Student: The target is NusA, a probable transcription termination protein from Thermoprotei: MPEIKLTPEGMRFLSLFQDFTKVTARDCIIDEEGNRIVFLVDPSDMGLAIGKNGANVKRLRKVLNREVEVVAYSNSLEDMVKNLMMPARVRSIRLVQTDSKKTLYITVAGEDKGLAIGKNGKNVSRAKLILKRYMDVDSVVIV

The starting binder is an antibody Fv: VH: QVQLVQSGAEVKKPGASVKVSCKASGYTFTSFVIHWVRQAPGQGLEWMGYINPSRGTAKYNEKFRGKATMTSDTSASTAYMELSSLRSDDTAVYYCARELDEGLDYAYWGQGTTVTVSS VL: DIVMTQSPSTLSASVGDRVTITCKASQDVVFVLAWYQQKPGKAPKLLISDADNLESGVPSRFSGSGSGTEFTLTISSLQPDDFATYFCQQLLLLPFTFGQGTKLEIK

This is the structural model for those sequences.
């Protein structure tokens, strides 16, 4: 598994997240193109991290002046994918390696494909960033 | 209705320890941290730290690391703060507090527990 | 640590006066600042959240303003019930420090 390194900016965001939410995130992903920061937390911390009615995330968005998202972390590829695709229902996954490229095919419920992709592909783009970082996945295809 | 009720006043000798309780009601105890704040006689307010009841983990102001130990008992919906190796300058009122439902500001306070350390 | 400095430390005023209490932060706290009122022998009471949000049940003569490093609490027409000590607190970064307090006294 590739070693994950935090930038000084990422360390600052993690520190602020902890002070705001009282949750220690495992990591943060800075998506400059999507103008968002994605925090990975343990599943048991999701409620405290988000806050009642999403209040913690809403306030972080104001302080950071960009979108903030929180995703539950898992060591299991399948569970991680399920977390990334919520609220889309994941039925199965299939990891295929051709040459030196790993492609992950994610099968979702038929009516959930739009949710899994997200507006302008933003959700599948988020999934690709995180799965590349943690699972060395090069491409993600929603089926 | 959210309510925090603290244990009663304590008088201790130097070198002893004291454990203050803060019983919460009117909300899901594990959904919010409990902050501890002290106020020495005639002085301002000092943030000491908080306990996260869902994880059983605490975060301390470094000034109080080693002095204070913050814990919780989720089955009793109660937070605790223990002060060890008491000195006369630990004489203060100790408050527990909880944040707003949708904010960080402390909307709910216990009534305070006076701890007096004298020989 | 972010140092919160209130001014004045003590303020003498009469019923009906407009009073202003300031709070300066040693670093940018954006808008993440609370104002509390405390009367002798009582726990603090939250007045203002997020610098300018008046809490439910707090009289409309109280208001908060400011952002970044300078914040004010204003009482537009002082009432007898307002004689108390007032504290600001930043809640952006650990440790969550309070100002030293401003005691508002009857002139």
């Amino acid at each position: 598994m590739p070693e994950i390194k935090l930038t000084p900016e990422g360390m600052r965001f993690l520190s602020l997240f902890q002070d705001f939410t009282k949750v220690t995130a495992r990591d943060c992903i800075i998506d400059e193109e999507g103008n968002r920061i994605v925090f990975l937390v343990d599943p048991s911390d999701m409620g405290l991290a988000i806050g009642k009615n999403g209040a913690n995330v809403k306030r972080l968005r104001k302080v950071l002046n960009r979108e903030v998202e929180v995703v539950a972390y898992s060591n299991s590829l399948e569970d991680m994918v399920k977390n990334l695709m919520m609220p889309a229902r994941v039925r199965s996954i299939r990891l295929v390696q051709t040459d030196s490229k790993k492609t992950l095919y994610i099968t979702v419920a038929g009516e959930d494909k739009g949710l899994a992709i997200g507006k302008n592909g933003k959700n599948v783009s988020r999934a690709k960033l995180i799965l590349k970082r943690y699972m060395d996945v090069d491409s993600v295809v929603i089926v | 209705q959210v309510q925090l009720v603290q244990s009663g006043a304590e008088v201790k000798k130097p070198g002893a320890s004291v454990k203050v309780s803060c019983k919460a009601s009117g909300y899901t105890f594990t959904s919010f941290v409990i902050h501890w704040v002290r106020q020495a006689p005639g002085q301002g307010l000092e943030w000491m730290g908080y306990i996260n009841p869902s994880r059983g983990t605490a975060k301390y102001n470094e000034k109080f690391r080693g002095k204070a130990t913050m814990t919780s008992d989720t089955s009793a919906s109660t937070a605790y703060m223990e002060l060890s190796s008491l000195r006369s300058d630990d004489t203060a009122v100790y408050y527990c507090a909880r944040e707003l439902d949708e904010g960080l500001d402390y909307a709910y306070w216990g009534q305070g527990t006076t701890v007096t350390v004298s020989s | 640590d972010i140092v919160m400095t209130q001014s004045p430390s003590t303020l003498s005023a009469s019923v009906g006066d407009r009073v202003t209490i300031t709070c300066k932060a040693s670093q940018d706290v954006v808008f993440v600042l609370a104002w509390y009122q405390q009367k002798p022998g009582k726990a603090p009471k939250l007045l203002i959240s997020d610098a300018d949000n008046l809490e439910s049940g707090v009289p409309s003569r109280f208001s908060g303003s400011g952002s970044g490093t300078e914040f004010t609490l204003t009482i537009s027409s002082l009432q007898p019930d307002d004689f108390a000590t007032y504290f600001c607190q930043q809640l952006l970064l650990l440790p969550f420090t309070f100002g030293q307090g401003t005691k508002l006294e009857i002139k």

How does it sit?

Tutor: All structures and outcomes here are computed predictions, unchecked by experiment. Numbering runs sequentially along each chain; binder residues are marked heavy or light.

The heavy chain supplies most of the charge pairing. Heavy Arg55 forms salt bridges with target Asp42 and Asp45, heavy Asp101 with target Lys52, and heavy Glu99 with target Lys22. Heavy Leu104 and light Leu92 rest against target Phe20, while light Asp50 pairs with target Arg59.

Student: Is the mutant with heavy asparagine 52 to arginine predicted to bind more strongly?

Tutor: Yes, it appears to, and it becomes the best design so far. Asparagine only grazes target Lys22 and Leu48. The longer, positive arginine forms a salt bridge with target Asp45 and lies against Leu48, which may explain the gain.

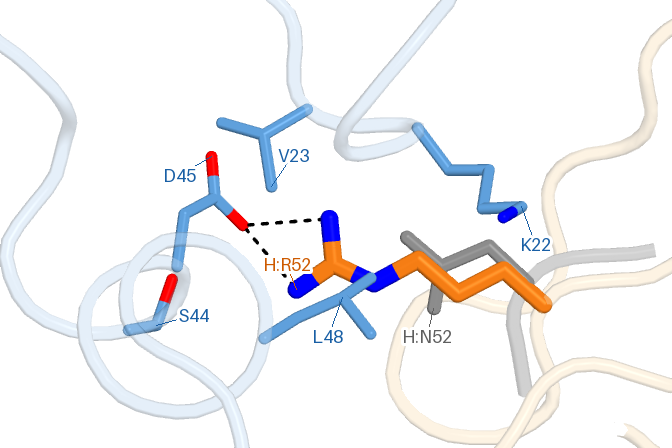
Heavy asparagine 52 to arginine, with the old side chain gray, the new orange, and target residues including Asp45 and Leu48 blue. In every panel, a dashed line is a polar contact in that particular model; the text goes by what most predictions agree on, which may be fewer bonds.

Student: What does heavy arginine 52 to serine do to the strength of the complex?

Tutor: It is predicted to weaken it greatly, so arginine stays. The binder can no longer be placed reliably. Serine is probably too short to reach target Asp45 and Leu48 as arginine does, or even to graze the surface like asparagine.

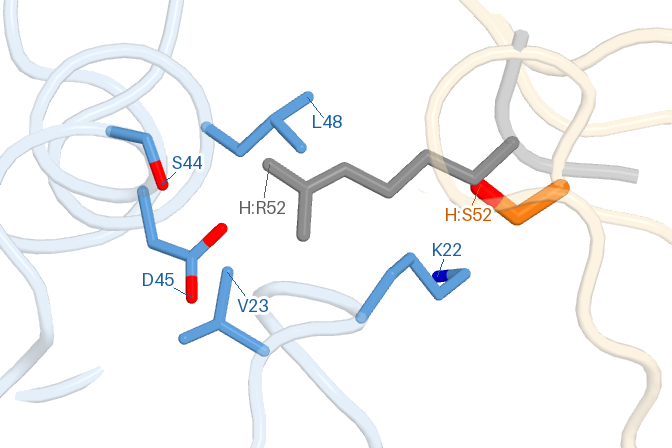
Heavy arginine 52 to serine, near target Lys22, Asp45 and Leu48.

Student: Can you tell me whether light leucine 92 to valine damages the interface?

Tutor: Yes, predicted binding suffers badly. Leucine touches target Leu16, Phe20 and Val63, a hydrophobic patch on helices. The mutant has no dependable pose, but shorter valine plausibly cannot reach that patch.

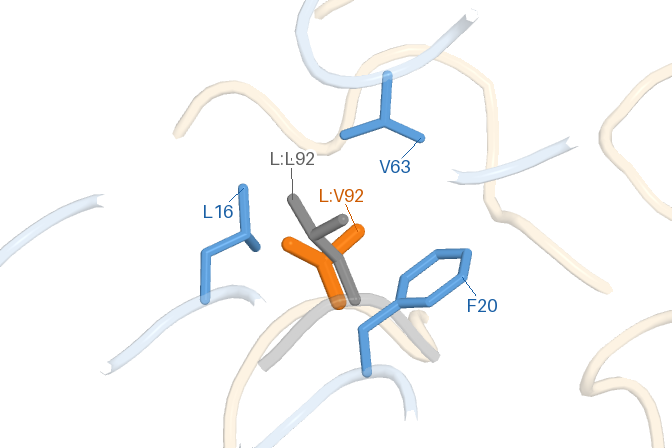
Light leucine 92 to valine, overlaid on the earlier pose beside target Leu16, Phe20 and Val63.

Student: True or false: with light leucine 93 to serine, predicted binding falls below the best design so far.

Tutor: False; it improves, and the swap is kept. Leucine presses against target Asp19, whereas serine hardly meets it. Removing a greasy group from beside a charged carboxylate may be worth more than the lost contact.

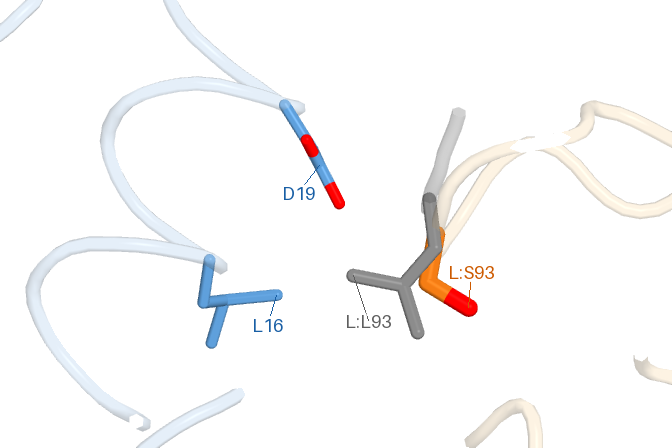
Light leucine 93 to serine, near target Leu16 and Asp19.

Student: Is heavy tyrosine 50 to leucine, together with light leucine 92 to tryptophan, predicted to strengthen binding?

Tutor: No, it appears far weaker, and both are dropped. Heavy Tyr50 lies against target Lys22, and light Leu92 against target Leu16 and Phe20. With no trustworthy pose for the mutant and two swaps at once, neither can be singled out.

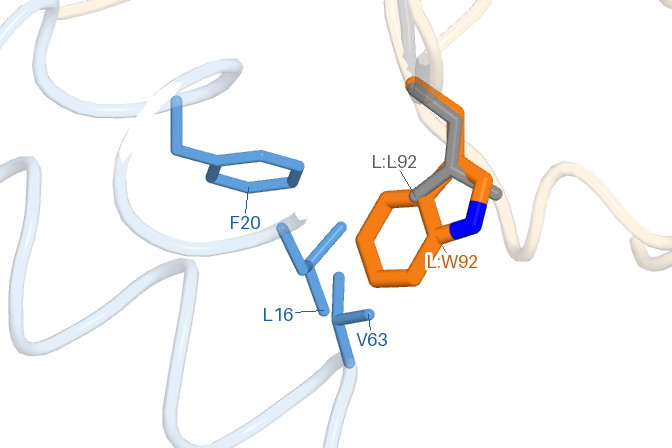
Light leucine 92 to tryptophan, overlaid on the earlier pose beside target Leu16, Phe20 and Val63.

Student: What does light leucine 92 to phenylalanine do to the complex?

Tutor: It strengthens it in the prediction and carries forward. Both residues contact target Leu16 and Phe20, so the partners alone don't explain the gain. The broader aromatic ring may cover them more snugly.

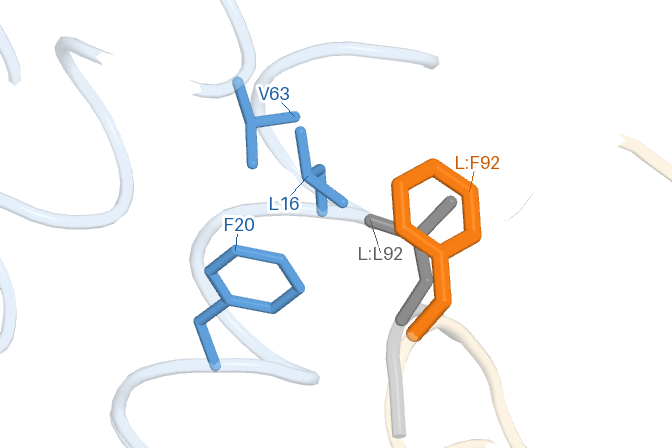
Light leucine 92 to phenylalanine, near target Leu16, Phe20 and Val63.

Student: Do heavy arginine 52 to asparagine and heavy arginine 55 to lysine together damage the interface?

Tutor: No, predicted binding holds, though neither is adopted. Heavy 52 gives up its salt bridge to target Asp45, a hydrogen bond to the Lys22 backbone and most contact with Leu48. Heavy 55 loses target Asp42 and Ser44 but still pairs with Asp45. One positive partner for this acidic patch may suffice.

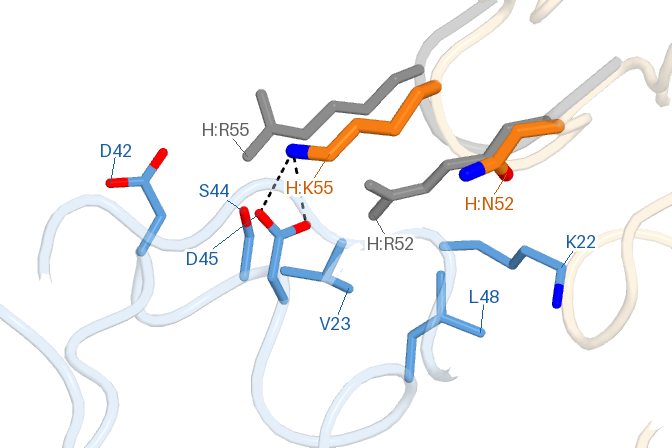
Heavy arginine 52 to asparagine and arginine 55 to lysine, near target Asp42, Ser44, Asp45 and Leu48.

Student: True or false: heavy arginine 52 to asparagine alone lowers predicted binding.

Tutor: False; it is about the same, and arginine stays. Asparagine again loses the bridge to target Asp45 and merely brushes Lys22 and Leu48. Arginine's earlier advantage seems to matter less now that the light chain has changed.

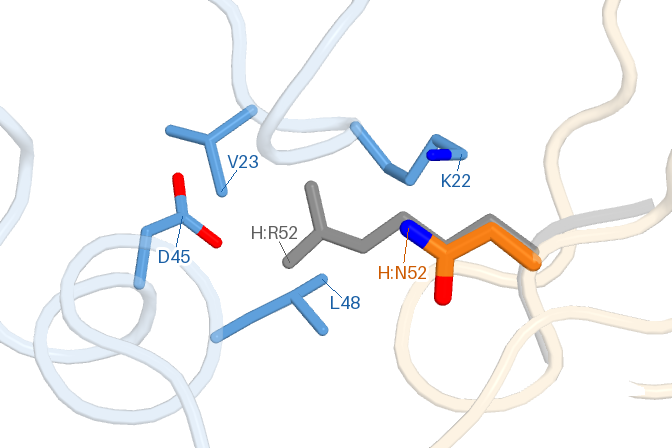
Heavy arginine 52 to asparagine, near target Lys22, Asp45 and Leu48.

Student: Is the mutant with light valine 30 to histidine and light leucine 94 to serine predicted to bind more strongly?

Tutor: Yes, it appears stronger, and both swaps are kept. Light His30 settles against target Val63, which valine scarcely reaches. Light Ser94 retains leucine's backbone hydrogen bond to target Asp19 and adds one through its hydroxyl. Elsewhere, heavy Lys59 gains a hydrogen bond to target Gln18 and a salt bridge to Asp19, and light Phe92 reaches target Val63. Polar neighbors plausibly suit Asp19, but the credit belongs to the pair.

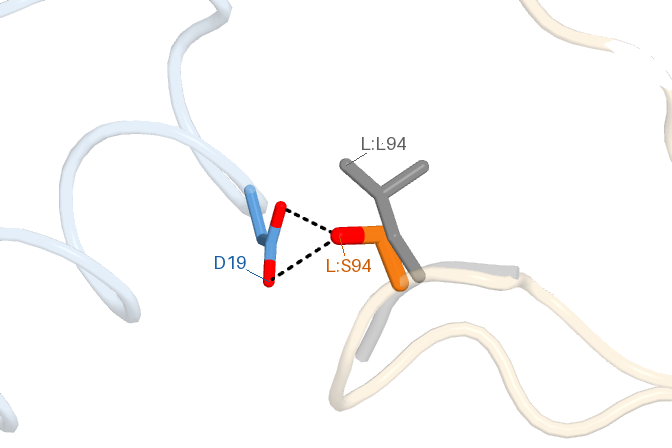
Light leucine 94 to serine, beside target Asp19.

Student: What does heavy arginine 52 to asparagine do to this complex?

Tutor: Nothing notable is predicted, so arginine remains. Asparagine trades the contacts with target Asp45 and Leu48 for a hydrogen bond to the Lys22 backbone, perhaps partly compensating. Light Phe92 also slips off target Val63.

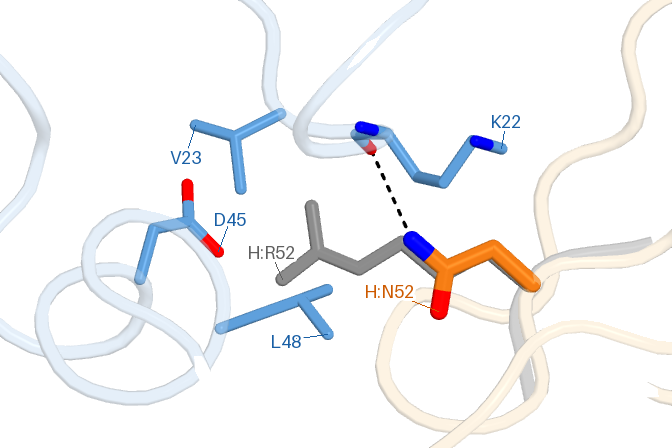
Heavy arginine 52 to asparagine, with target Lys22, Val23, Asp45 and Leu48.

Student: Would light phenylalanine 92 to lysine damage the interface?

Tutor: No, binding is expected to hold, though phenylalanine stays. Lysine loses target Val63 but still lies against Leu16 and Phe20, presumably through its long hydrocarbon stem. Given the valine result, reach seems more important than aromaticity.

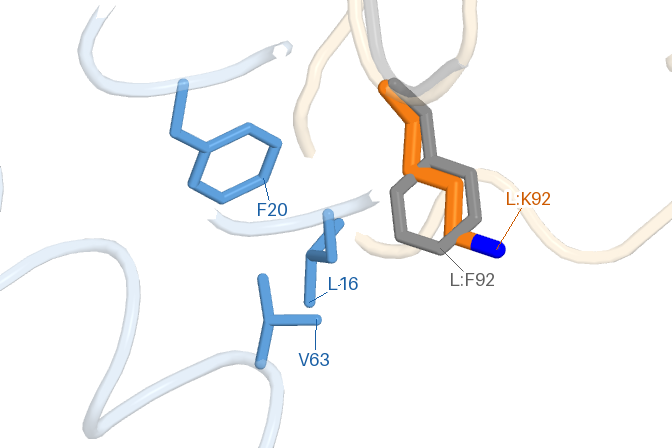
Light phenylalanine 92 to lysine, near target Leu16, Phe20 and Val63.

Student: True or false: with heavy tyrosine 50 to lysine, predicted binding falls short of the best design so far.

Tutor: True, by a wide margin, and no reliable pose emerges. Tyrosine offers target Lys22 a flat ring to rest on. Lysine removes that surface and probably puts like charges together.

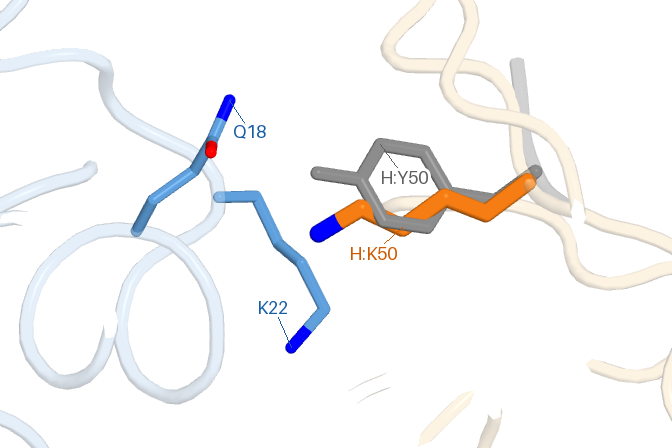
Heavy tyrosine 50 to lysine, overlaid on the earlier pose beside target Gln18 and Lys22.

Student: Is heavy glutamate 102 to glutamine, with light serine 93 to asparagine, predicted to strengthen binding?

Tutor: No, it appears comparable, and neither is kept. Heavy Gln102 loses a hydrogen bond to target Asn53, yet preserves the packing against Lys52, Asn53 and Ala55 and its backbone bond to Arg59. Light Asn93 hydrogen-bonds to target Asp19, which serine only skims. The changes may offset each other, or both may be minor.

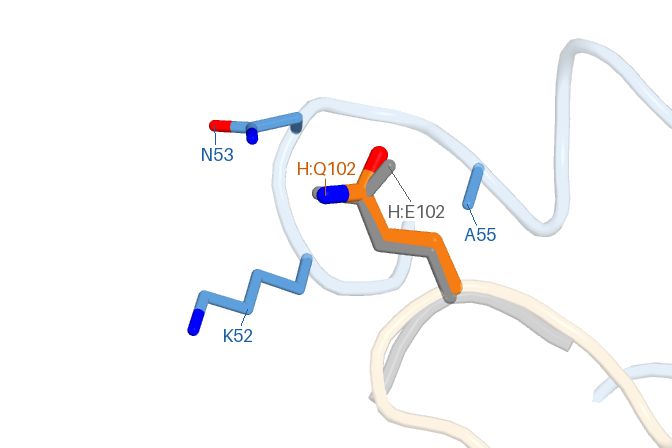
Heavy glutamate 102 to glutamine, near target Lys52, Asn53 and Ala55.

Student: What do heavy glutamate 102 to proline and heavy leucine 104 to glycine do to the complex?

Tutor: They weaken it in the prediction and are dropped. Proline leaves target Lys52, Asn53, Ala55 and Arg59 for Leu48, and glycine loses leucine's hold on target Phe20 and Arg59. Heavy Lys59 also loses target Gln18. New contacts, from the heavy Gly103 backbone to target Arg59 and light Val32 to target Phe20, apparently cannot compensate. Either swap could reshape this loop, since proline restricts a backbone and glycine loosens it.

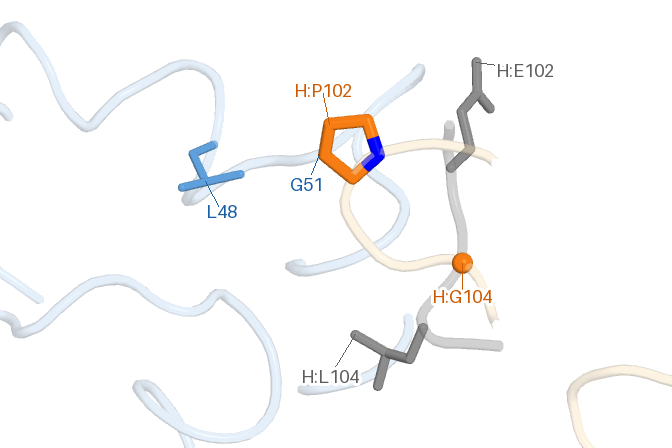
Heavy glutamate 102 to proline and leucine 104 to glycine, with the old binder overlaid on the new pose near target Leu48 and Gly51.

Student: Can you tell me whether light histidine 30 to tyrosine harms the interface?

Tutor: Predicted binding holds, and histidine stays. Either ring rests on target Val63, which may be all this position needs to do, although light Phe92 loses its own contact there.

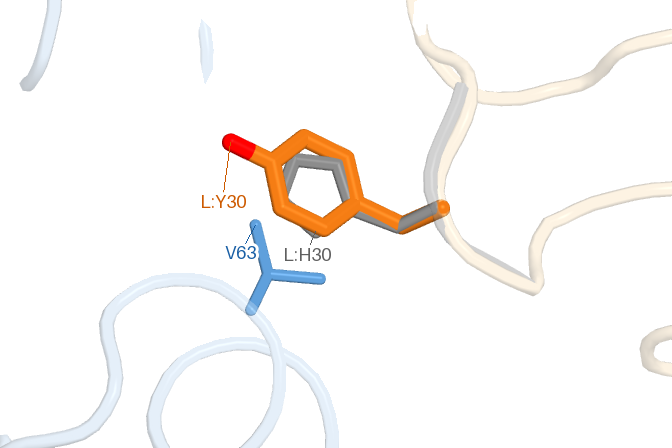
Light histidine 30 to tyrosine, beside target Val63.

Student: True or false: heavy leucine 104 to valine reduces predicted binding.

Tutor: False; it is about level, and leucine stays. Valine keeps target Arg59 but loses Phe20, and the heavy Glu102 backbone loses its bond to target Arg59. Light Val32 now meets target Phe20, possibly filling in.

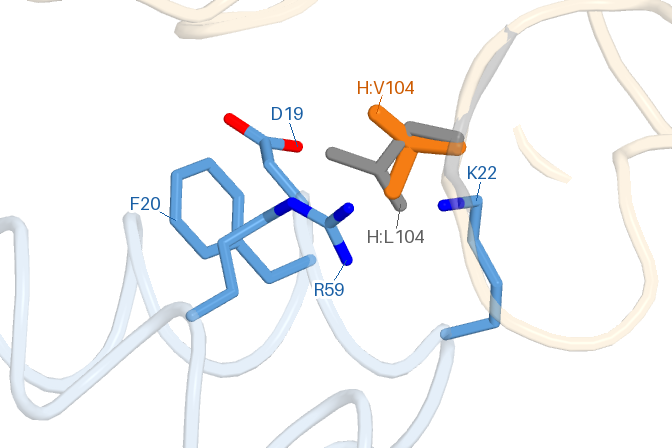
Heavy leucine 104 to valine, near target Phe20 and Arg59.

Student: Which design ranks best overall?

Tutor: The one with heavy Arg52 and light His30, Phe92, Ser93 and Ser94. Its interface is confidently modelled, and it is predicted to bind far better than the start: VH: QVQLVQSGAEVKKPGASVKVSCKASGYTFTSFVIHWVRQAPGQGLEWMGYIRPSRGTAKYNEKFRGKATMTSDTSASTAYMELSSLRSDDTAVYYCARELDEGLDYAYWGQGTTVTVSS VL: DIVMTQSPSTLSASVGDRVTITCKASQDVHFVLAWYQQKPGKAPKLLISDADNLESGVPSRFSGSGSGTEFTLTISSLQPDDFATYFCQQLFSSPFTFGQGTKLEIK

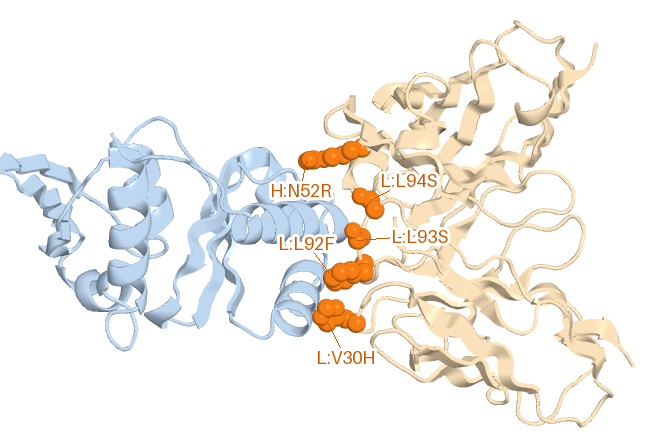
The whole final complex, with the target pale blue, the binder pale orange and side chains differing from the start as orange spheres.

Student: So what does this target want from a binder?

Tutor: The predictions favor a side chain at light 92 long enough to cover target Leu16 and Phe20, with phenylalanine ahead of leucine and lysine tolerated. They favor small polar residues at light 93 and probably 94 beside target Asp19, and tyrosine at heavy 50 against target Lys22. Either ring tried at light 30 suits target Val63, and leucine or valine at heavy 104 suits target Arg59. Positive charge at heavy 52 or 55 complements target Asp45, though both together seem unnecessary in the later designs.

They disfavor serine at heavy 52, valine at light 92, lysine at heavy 50, heavy Leu50 combined with light Trp92, and heavy Pro102 combined with heavy Gly104.